The target is a bacterial DUF4180 domain-containing protein, shown here as what may be a single domain: MDRFDEIAGETVLFAAADGSPIAGPTDVADLIGEAFSREARTIVLPVARLDPRFLVLSSRIAGEVIQKFTNYGFRVVILGDVSTAAAGSEPLQAFIRESNRGEGLWFLDDEAGLRARLER

The starting binder is a nanobody: QVQLVESGGGLVQAGGSLRLSCAASGFTGIILQMAWYRQAPGKEREWVAAIVVEFDKTRYADSVKGRFTISRDNAKNTVYLQMNSLKPEDTAVYYCNVKEALGGGRYASYWGQGTQVTVSA

Predicted structure:
């Protein structure tokens, strides 16, 4: 079940790990509405909630989904272990590295890392 | 200048119905979401229903699902809340809320003045 947490003065929406897979920009309407209801600025997507092709960059799924959230003013966090997908894809490794330098999209291993990053 | 004006509140017996309206004007950007909230005396304001405009996706709080329906009129930037099977615990001031895109991944949130709904036993 989806939940909210207050971290560093910010409301964060944690999407449930179980639920319909996120496979495209039309799959995010409920999360957008839910984030607005509590004025959350950060939406956390556990890896288990993502369509299996989400991290295959040629699918364009990640790019389209993340762009949709960004257009609505949200930071997106992909939470969990992506090491297997990254090991097989130099473009994904580069994408993760560049994303983590910015403020709009983070790939983080766990909630403790997210809390530490938001508290910086 | 953005203005949100709610109307349609009143006194109604339990089991009755009311339809709230919110006329929205003065927006220069894209409307992202239109929503209803309510606040009973001594309680925090709570979300009731919303439409995420791009997707025409309606969402409802569990306490009102099946009883309330949110809708909108694109041509007039007006959002409605049809409230059926009203209960005394629905008594509150109902507020319209609109989120407007400001560009650059930012949005503004606007509130109306509220309309009183009172449901008697």
């Amino acid at each position: 079940m989806d939940r909210f947490d207050e971290i560093a003065g910010e409301t964060v929406l944690f999407a449930a790990a179980d639920g319909s897979p996120i496979a495209g920009p039309t799959d995010v309407a409920d999360l957008i509405g839910e984030a607005f209801s509590r004025e959350a600025r950060t939406i956390v997507l556990p890896v288990a909630r993502l369509d299996p092709r989400f991290l295959v960059l040629s699918s364009r799924i990640a790019g389209e989904v993340i762009q949709k959230f960004t257009n609505y003013g949200f930071r997106v966090v992909i939470l969990g272990d992506v090491s297997t997908a990254a090991a097989g894809s130099e473009p994904l490794q580069a994408f993760i590295r560049e994303s983590n330098r910015g403020e709009g999209l983070w790939f983080l291993d766990d909630e403790a890392g997210l809390r530490a990053r938001l508290e910086r | 200048q953005v203005q949100l004006v709610e109307s349609g509140g009143g006194l109604v017996q339990a089991g009755g119905s009311l339809r709230l309206s919110c006329a929205a004007s003065g927006f220069t950007g894209i409307i992202l979401q239109m929503a209803w909230y309510r606040q009973a005396p001594g309680k925090e304001r709570e979300w009731v229903a919303a439409i995420v405009v791009e997707f025409d996706k309606t969402r409802y709080a569990d306490s009102v699902k099946g009883r309330f329906t949110i809708s909108r009129d694109n041509a007039k930037n007006t959002v409605y809340l049809q409230m059926n099977s009203l209960k005394p615990e629905d008594t509150a001031v109902y507020y319209c809320n609109v989120k407007e895109a400001l560009g650059g991944g930012r949005y503004a949130s606007y509130w109306g003045q509220g309309t009183q709904v009172t449901v008697s036993a």

The site is a largely helical face of the target, where Phe36 and Tyr72 offer aromatic surface and Asp30, Glu39, Arg41 and Lys68 supply charge. The binder meets it with all three CDR loops and with framework residues Tyr37 and Trp47. Numbering runs sequentially along each chain and follows no antibody scheme. Every structure and every verdict on binding here is computed, and none is measured.

Trial 1 changes the binder's Glu54 to Arg and Lys99 to Leu. Glu54, in CDR2, forms a salt bridge with target Lys68 and a hydrogen bond to Tyr72, while Lys99, in CDR3, lies against target Phe36 and pairs with Glu39. Predicted affinity is flagged sharply down, and no reliable pose emerges. The edits remove both charge pairs and put a positive side chain near Lys68, so either could be responsible.

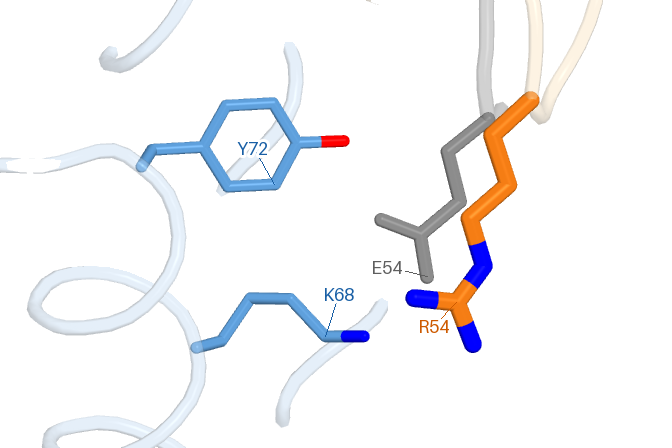
Glu54 to Arg, laid onto the earlier design's pose beside target Lys68 and Tyr72, with the old side chain gray, the new one orange and target residues blue. Throughout, dashed lines are the polar contacts of just the one model drawn; some don't hold up in repeat predictions, and the text doesn't count them.

Trial 2 changes Val52 to Leu and Arg59 to Ile, both in CDR2. Val52 only grazes target Ala29, Ile32, Gly33 and Tyr72; Arg59 lies along target Gly33 and Glu34 and hydrogen-bonds to the Gly33 backbone. Checked in silico, this looks like a large downgrade. Leu52 packs against Ala29, Ile32, Gly33 and Phe36, but Ile59 keeps only the Gly33 packing. The lost hydrogen bond is a plausible cause, though the pair does not isolate it.

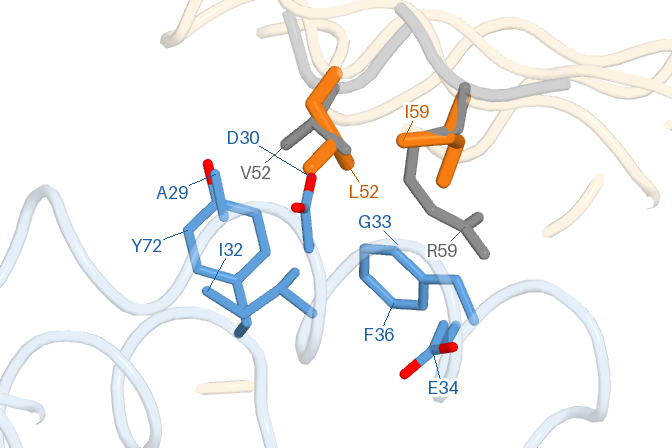
Val52 to Leu and Arg59 to Ile, with target Ala29, Ile32, Gly33, Glu34 and Phe36.

Trial 3 changes Arg59 to Lys alone, at the same contact with target Gly33 and Glu34. Once the edit is introduced, the predicted interaction weakens greatly, and the binder cannot be placed with confidence. Lysine keeps the charge, so the position probably depends on arginine's reach and its flat, hydrogen-bonding guanidinium group.

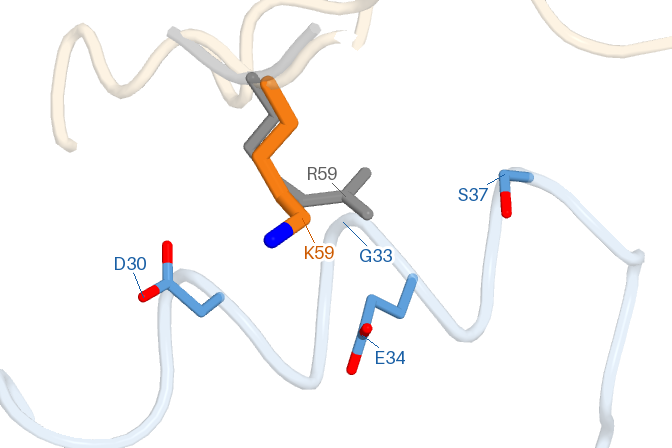
Arg59 to Lys, with target Asp30, Gly33, Glu34 and Ser37.

Trial 4 changes Glu54 to Asp and Ser109 to Asp. Glu54 holds target Lys68 and Tyr72, and Ser109, in CDR3, just brushes target Glu39. With these edits, modelled binding drops steeply, leaving no trustworthy pose. Asp54 may be too short to reach its partners, or Asp109 may repel Glu39, or both.

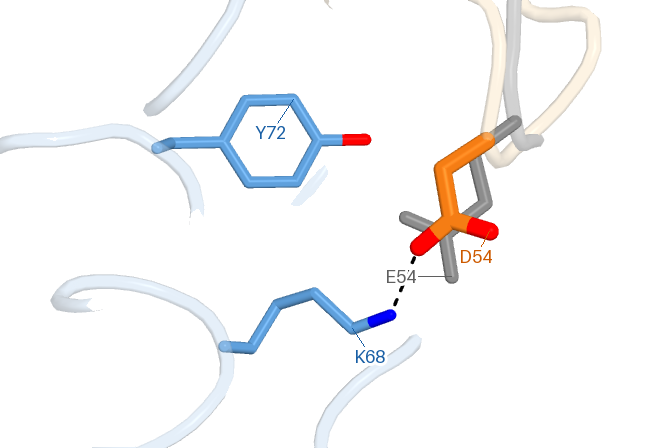
Glu54 to Asp, with target Lys68 and Tyr72.

Trial 5 changes the binder's Gly29 to Asn, at a CDR1 position with no steady target contact. Predicted affinity comes out essentially flat, and the starting design remains the incumbent. Asn29 finds no lasting partner either, which likely explains the indifference.

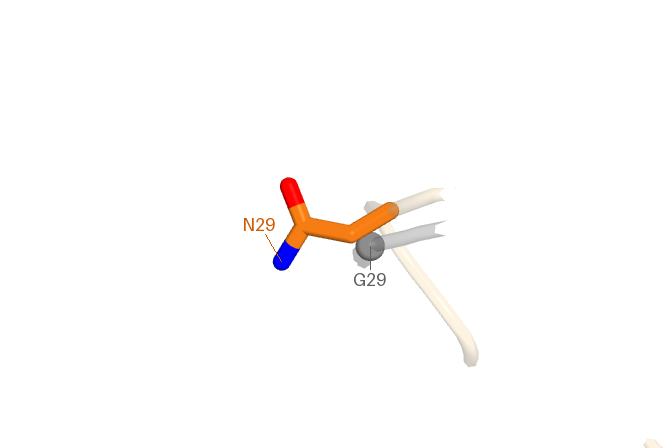
Gly29 to Asn, with no target residue near enough to draw.

Trial 6 changes Phe55 to Leu and Arg59 to Gly. Phe55, in CDR2, rests on target Ala29 and Lys68, and Arg59 holds the target's Gly33 backbone. In silico, the pair looks like a major step down, with no dependable pose. Removing the arginine side chain could be enough, so the trial says little about leucine at 55.

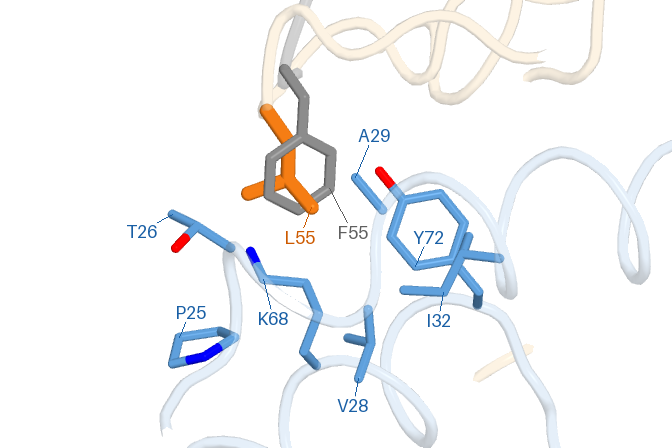
Phe55 to Leu, with target Pro25, Ala29, Ile32, Lys68 and Tyr72.

Trial 7 changes the binder's Leu32 to Ile and Tyr107 to Trp. Leu32, in CDR1, contacts target Phe36 and Tyr72; Tyr107, in CDR3, contacts target Phe36 and Arg41. Once both are in place, the predicted interaction weakens. Ile32 keeps the same partners, while Trp107 keeps Phe36, gives up Arg41 and hydrogen-bonds to the Tyr72 backbone. Elsewhere, the binder's Trp47 and Arg59 gain hydrogen bonds to target Ser37 and its Gly105 bonds to target Gly73, while its Lys57 leaves target Ala29. These mixed changes do not clearly explain the decline.

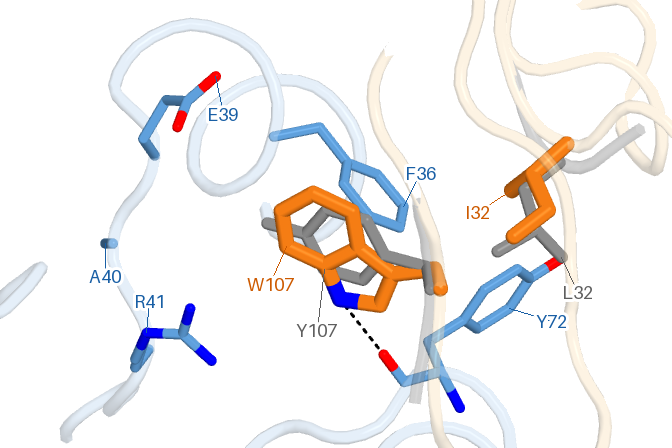
Tyr107 to Trp and Leu32 to Ile, with target Phe36, Glu39, Arg41 and Tyr72.

Trial 8 changes Phe55 to Asn and Lys99 to Arg. Phe55 covers target Ala29 and Lys68, and Lys99 spans target Phe36 and Glu39. Binding falls heavily, per the model, and the pose becomes uncertain. A small polar residue probably cannot replace the ring's packing, though the bulkier tip of Arg99 may also fit poorly.

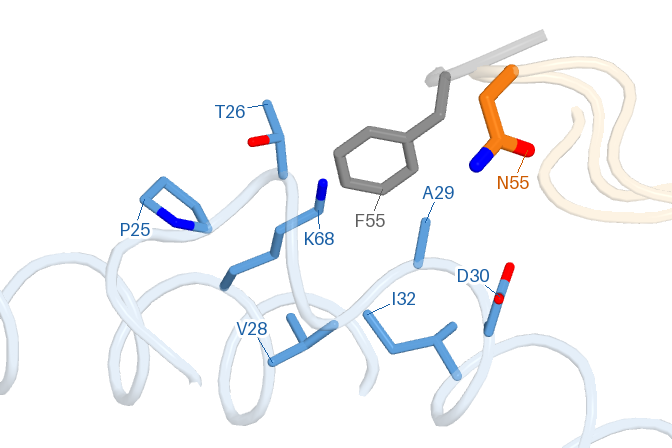
Phe55 to Asn, with target Pro25, Thr26, Ala29 and Lys68.

Trial 9 changes Gly105 to Ser in CDR3, where the glycine skims target Arg41, Thr70, Asn71 and Gly73. Predicted affinity is flagged up, and this design becomes the incumbent. Ser105 itself only lightly meets target Thr70, Gly73, Phe74 and Gly104. The gains lie elsewhere: the binder's Tyr107 and Tyr37 hydrogen-bond to the target backbone at Glu39 and Phe36 respectively, and Val52 settles on target Tyr72, although Lys57 loses its packing on target Ala29. Serine is less flexible than glycine and may steady the loop in a useful shape.

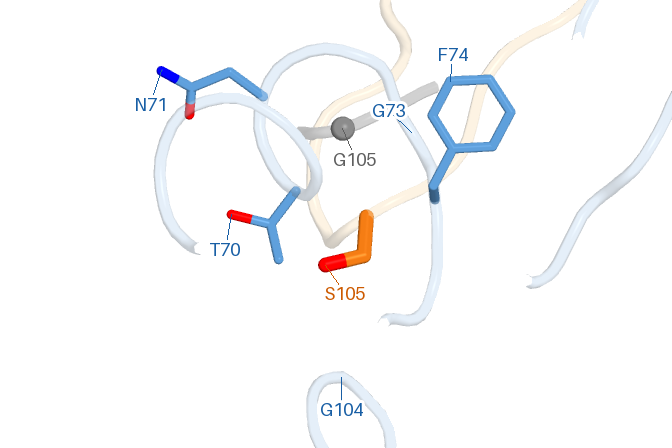
Gly105 to Ser, with target Thr70, Asn71, Gly73, Phe74 and Gly104.

Trial 10 changes Ser109 to Asn; in the incumbent, this serine hydrogen-bonds to target Glu39. The computed result looks like a downgrade. Asn109 keeps that bond, but the binder's Tyr37 trades the target's Ser37 backbone for Glu39, and Tyr107 loses its bonds to the backbone of target Glu39 and Ala40. The larger side chain seems to disturb the network around it.

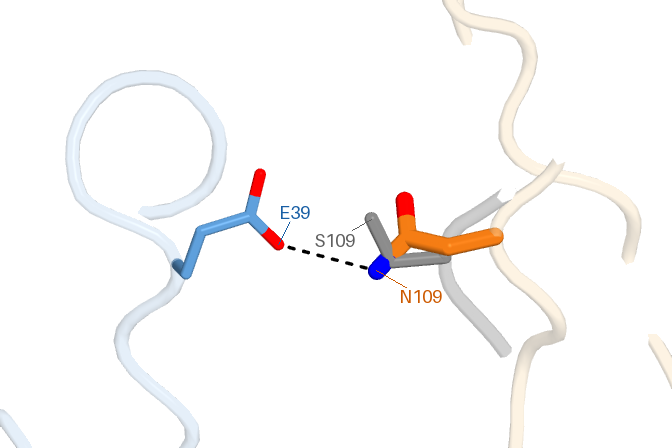
Ser109 to Asn, with target Glu39.

Trial 11 changes the binder's Gln33 to Glu and Ala108 to Gly. Gln33, in CDR1, leans on target Phe36, and Ala108, in CDR3, has no persistent contact. With both introduced, the predicted interaction strengthens, and both are carried forward alongside Ser105. Glu33 still leans on Phe36 and Gly108 stays clear of the target, so the contacts neither explain the gain nor show which edit earns it.

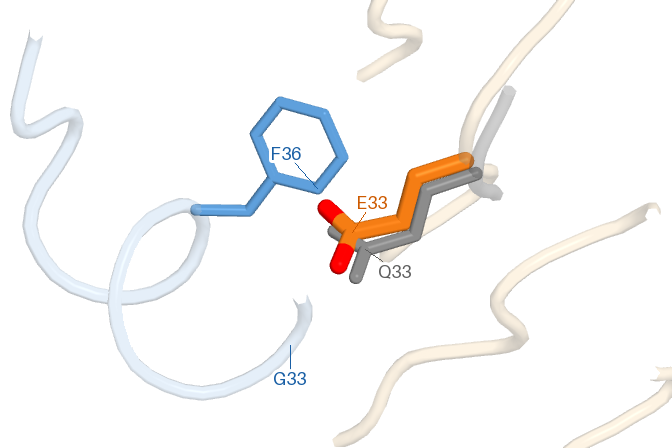
Gln33 to Glu, with target Gly33 and Phe36.

Trial 12 changes Arg59 to His and Tyr107 to Trp. Arg59 still holds target Gly33 and Glu34. Tyr107 now packs against target Phe36, Arg41, Gly73 and Phe74, and hydrogen-bonds to the backbone of Glu39 and Ala40. Modelled binding drops a long way. His59 touches only target Asp30, and Trp107 keeps the packing but loses the bonds to Glu39 and Ala40. Both edits give up hydrogen bonds to the target backbone, and either loss could matter.

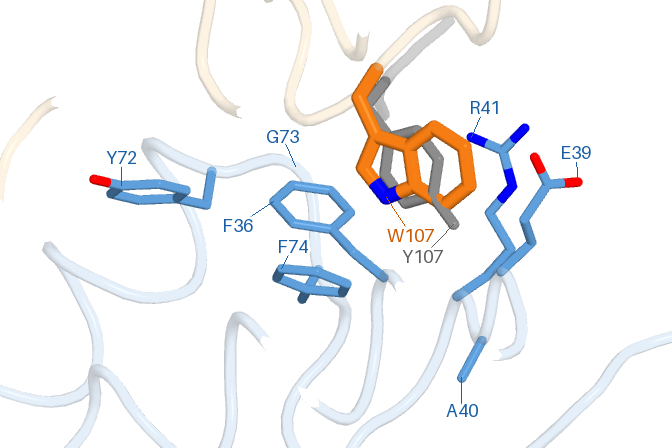
Tyr107 to Trp, with target Phe36, Glu39, Ala40, Arg41, Gly73 and Phe74.

Trial 13 changes Arg59 to Gln and Ser105 to Asp. Arg59 bonds to the target's Gly33 backbone, while Ser105 sits loosely by target Thr70, Gly73, Phe74 and Gly104. The predicted affinity flag points steeply down, and no convincing pose is found. Glutamine is shorter than arginine and uncharged, which may suffice, though an acid at 105 could also be unwelcome near target Glu103.

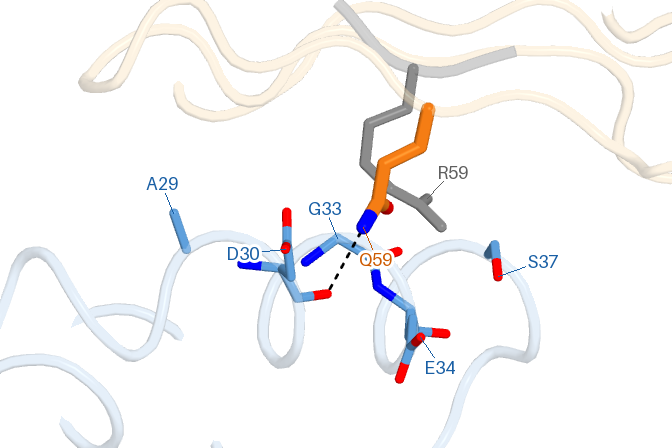
Arg59 to Gln, with target Asp30, Gly33, Glu34 and Ser37.

Trial 14 changes Val52 to Leu and Ser105 to Asn. Val52 packs only on target Tyr72, and Ser105 has its light contacts around target Gly73. Checked in silico, this looks like an upgrade, and the design takes over as incumbent. Leu52 reaches target Ala29, Ile32 and Phe36 while keeping Tyr72; Asn105 remains peripheral, adding a faint touch on target Glu103. Better filling of the hydrophobic patch is the likelier reason, though neither edit is tested alone. The result also suggests that Ile59 was the liability in trial 2.

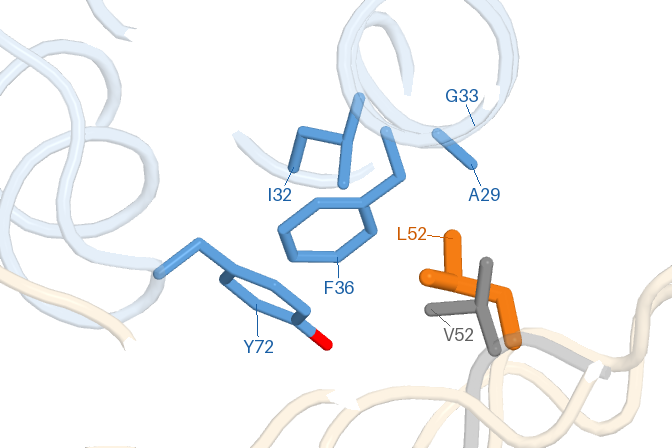
Val52 to Leu, with target Ala29, Ile32, Gly33, Phe36 and Tyr72.

Trial 15 changes Lys99 to Tyr and Asn105 to Lys. Lys99 lies on target Phe36 and forms its salt bridge with Glu39, while Asn105 skirts target Gly73 and its surroundings. Once these are introduced, the predicted interaction weakens markedly. Tyr99 keeps Phe36 and bonds to the Tyr72 backbone but abandons Glu39, and Lys105 makes no stable contact. The binder's Arg45 picks up Glu39, yet its Leu32 and Tyr107 both lose Phe36, and its Tyr37 loses target Ser37. The new ring may crowd its neighbours off Phe36, although Lys105 could share the blame.

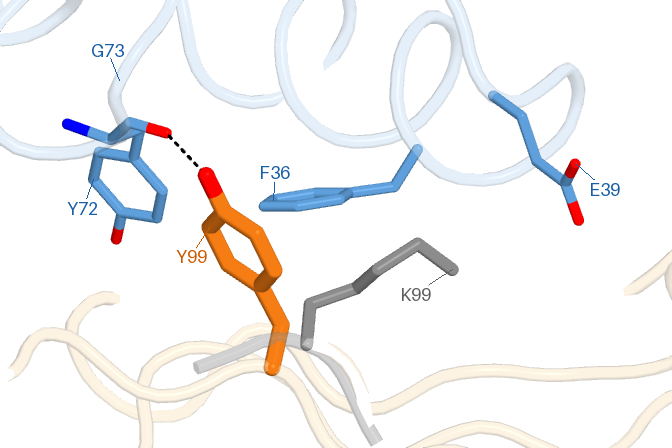
Lys99 to Tyr, with target Phe36, Glu39, Tyr72 and Gly73.

The best design overall comes from trial 14 and carries Gln33 to Glu, Val52 to Leu, Gly105 to Asn and Ala108 to Gly. It is predicted to bind far better than the start, with a confidently modelled interface.

Its sequence is: QVQLVESGGGLVQAGGSLRLSCAASGFTGIILEMAWYRQAPGKEREWVAAILVEFDKTRYADSVKGRFTISRDNAKNTVYLQMNSLKPEDTAVYYCNVKEALGGNRYGSYWGQGTQVTVSA

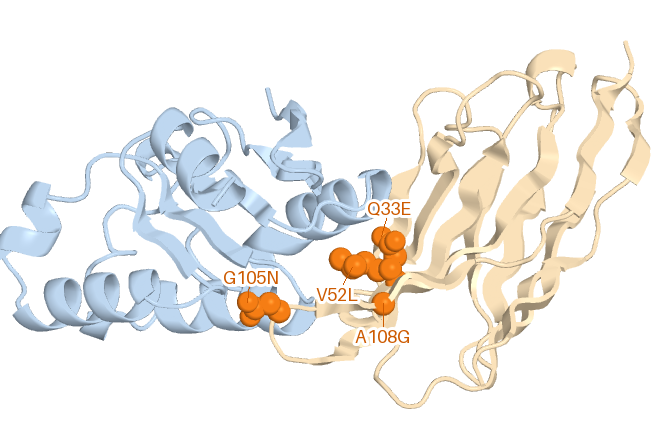
The whole final complex, with the target pale blue, the binder pale orange and side chains that differ from the start as orange spheres.

The predictions favor a binder that surrounds target Phe36 and Tyr72 with close packing, supplied here by Leu32, Glu33, Leu52, Phe55, Lys99 and Tyr107. Around that core they favor matched charges: binder Glu54 with target Lys68, Lys57 with Asp30, and Lys99 with Glu39. They also favor hydrogen bonds to the target backbone, from Arg59 to Gly33, from Tyr37 to Phe36 and Ser37, and from Tyr107 to Glu39 and Ala40. In CDR3, a small, neutral polar residue suits 105, and serine suits 109.

The clearest thing to avoid is replacing Arg59, since even lysine alone is predicted to cost a great deal. Designs that alter Glu54, Phe55, Lys99 or Tyr107, or put a charge at 105, also fare worse in the predictions, but always with a second edit, so those cautions are less certain.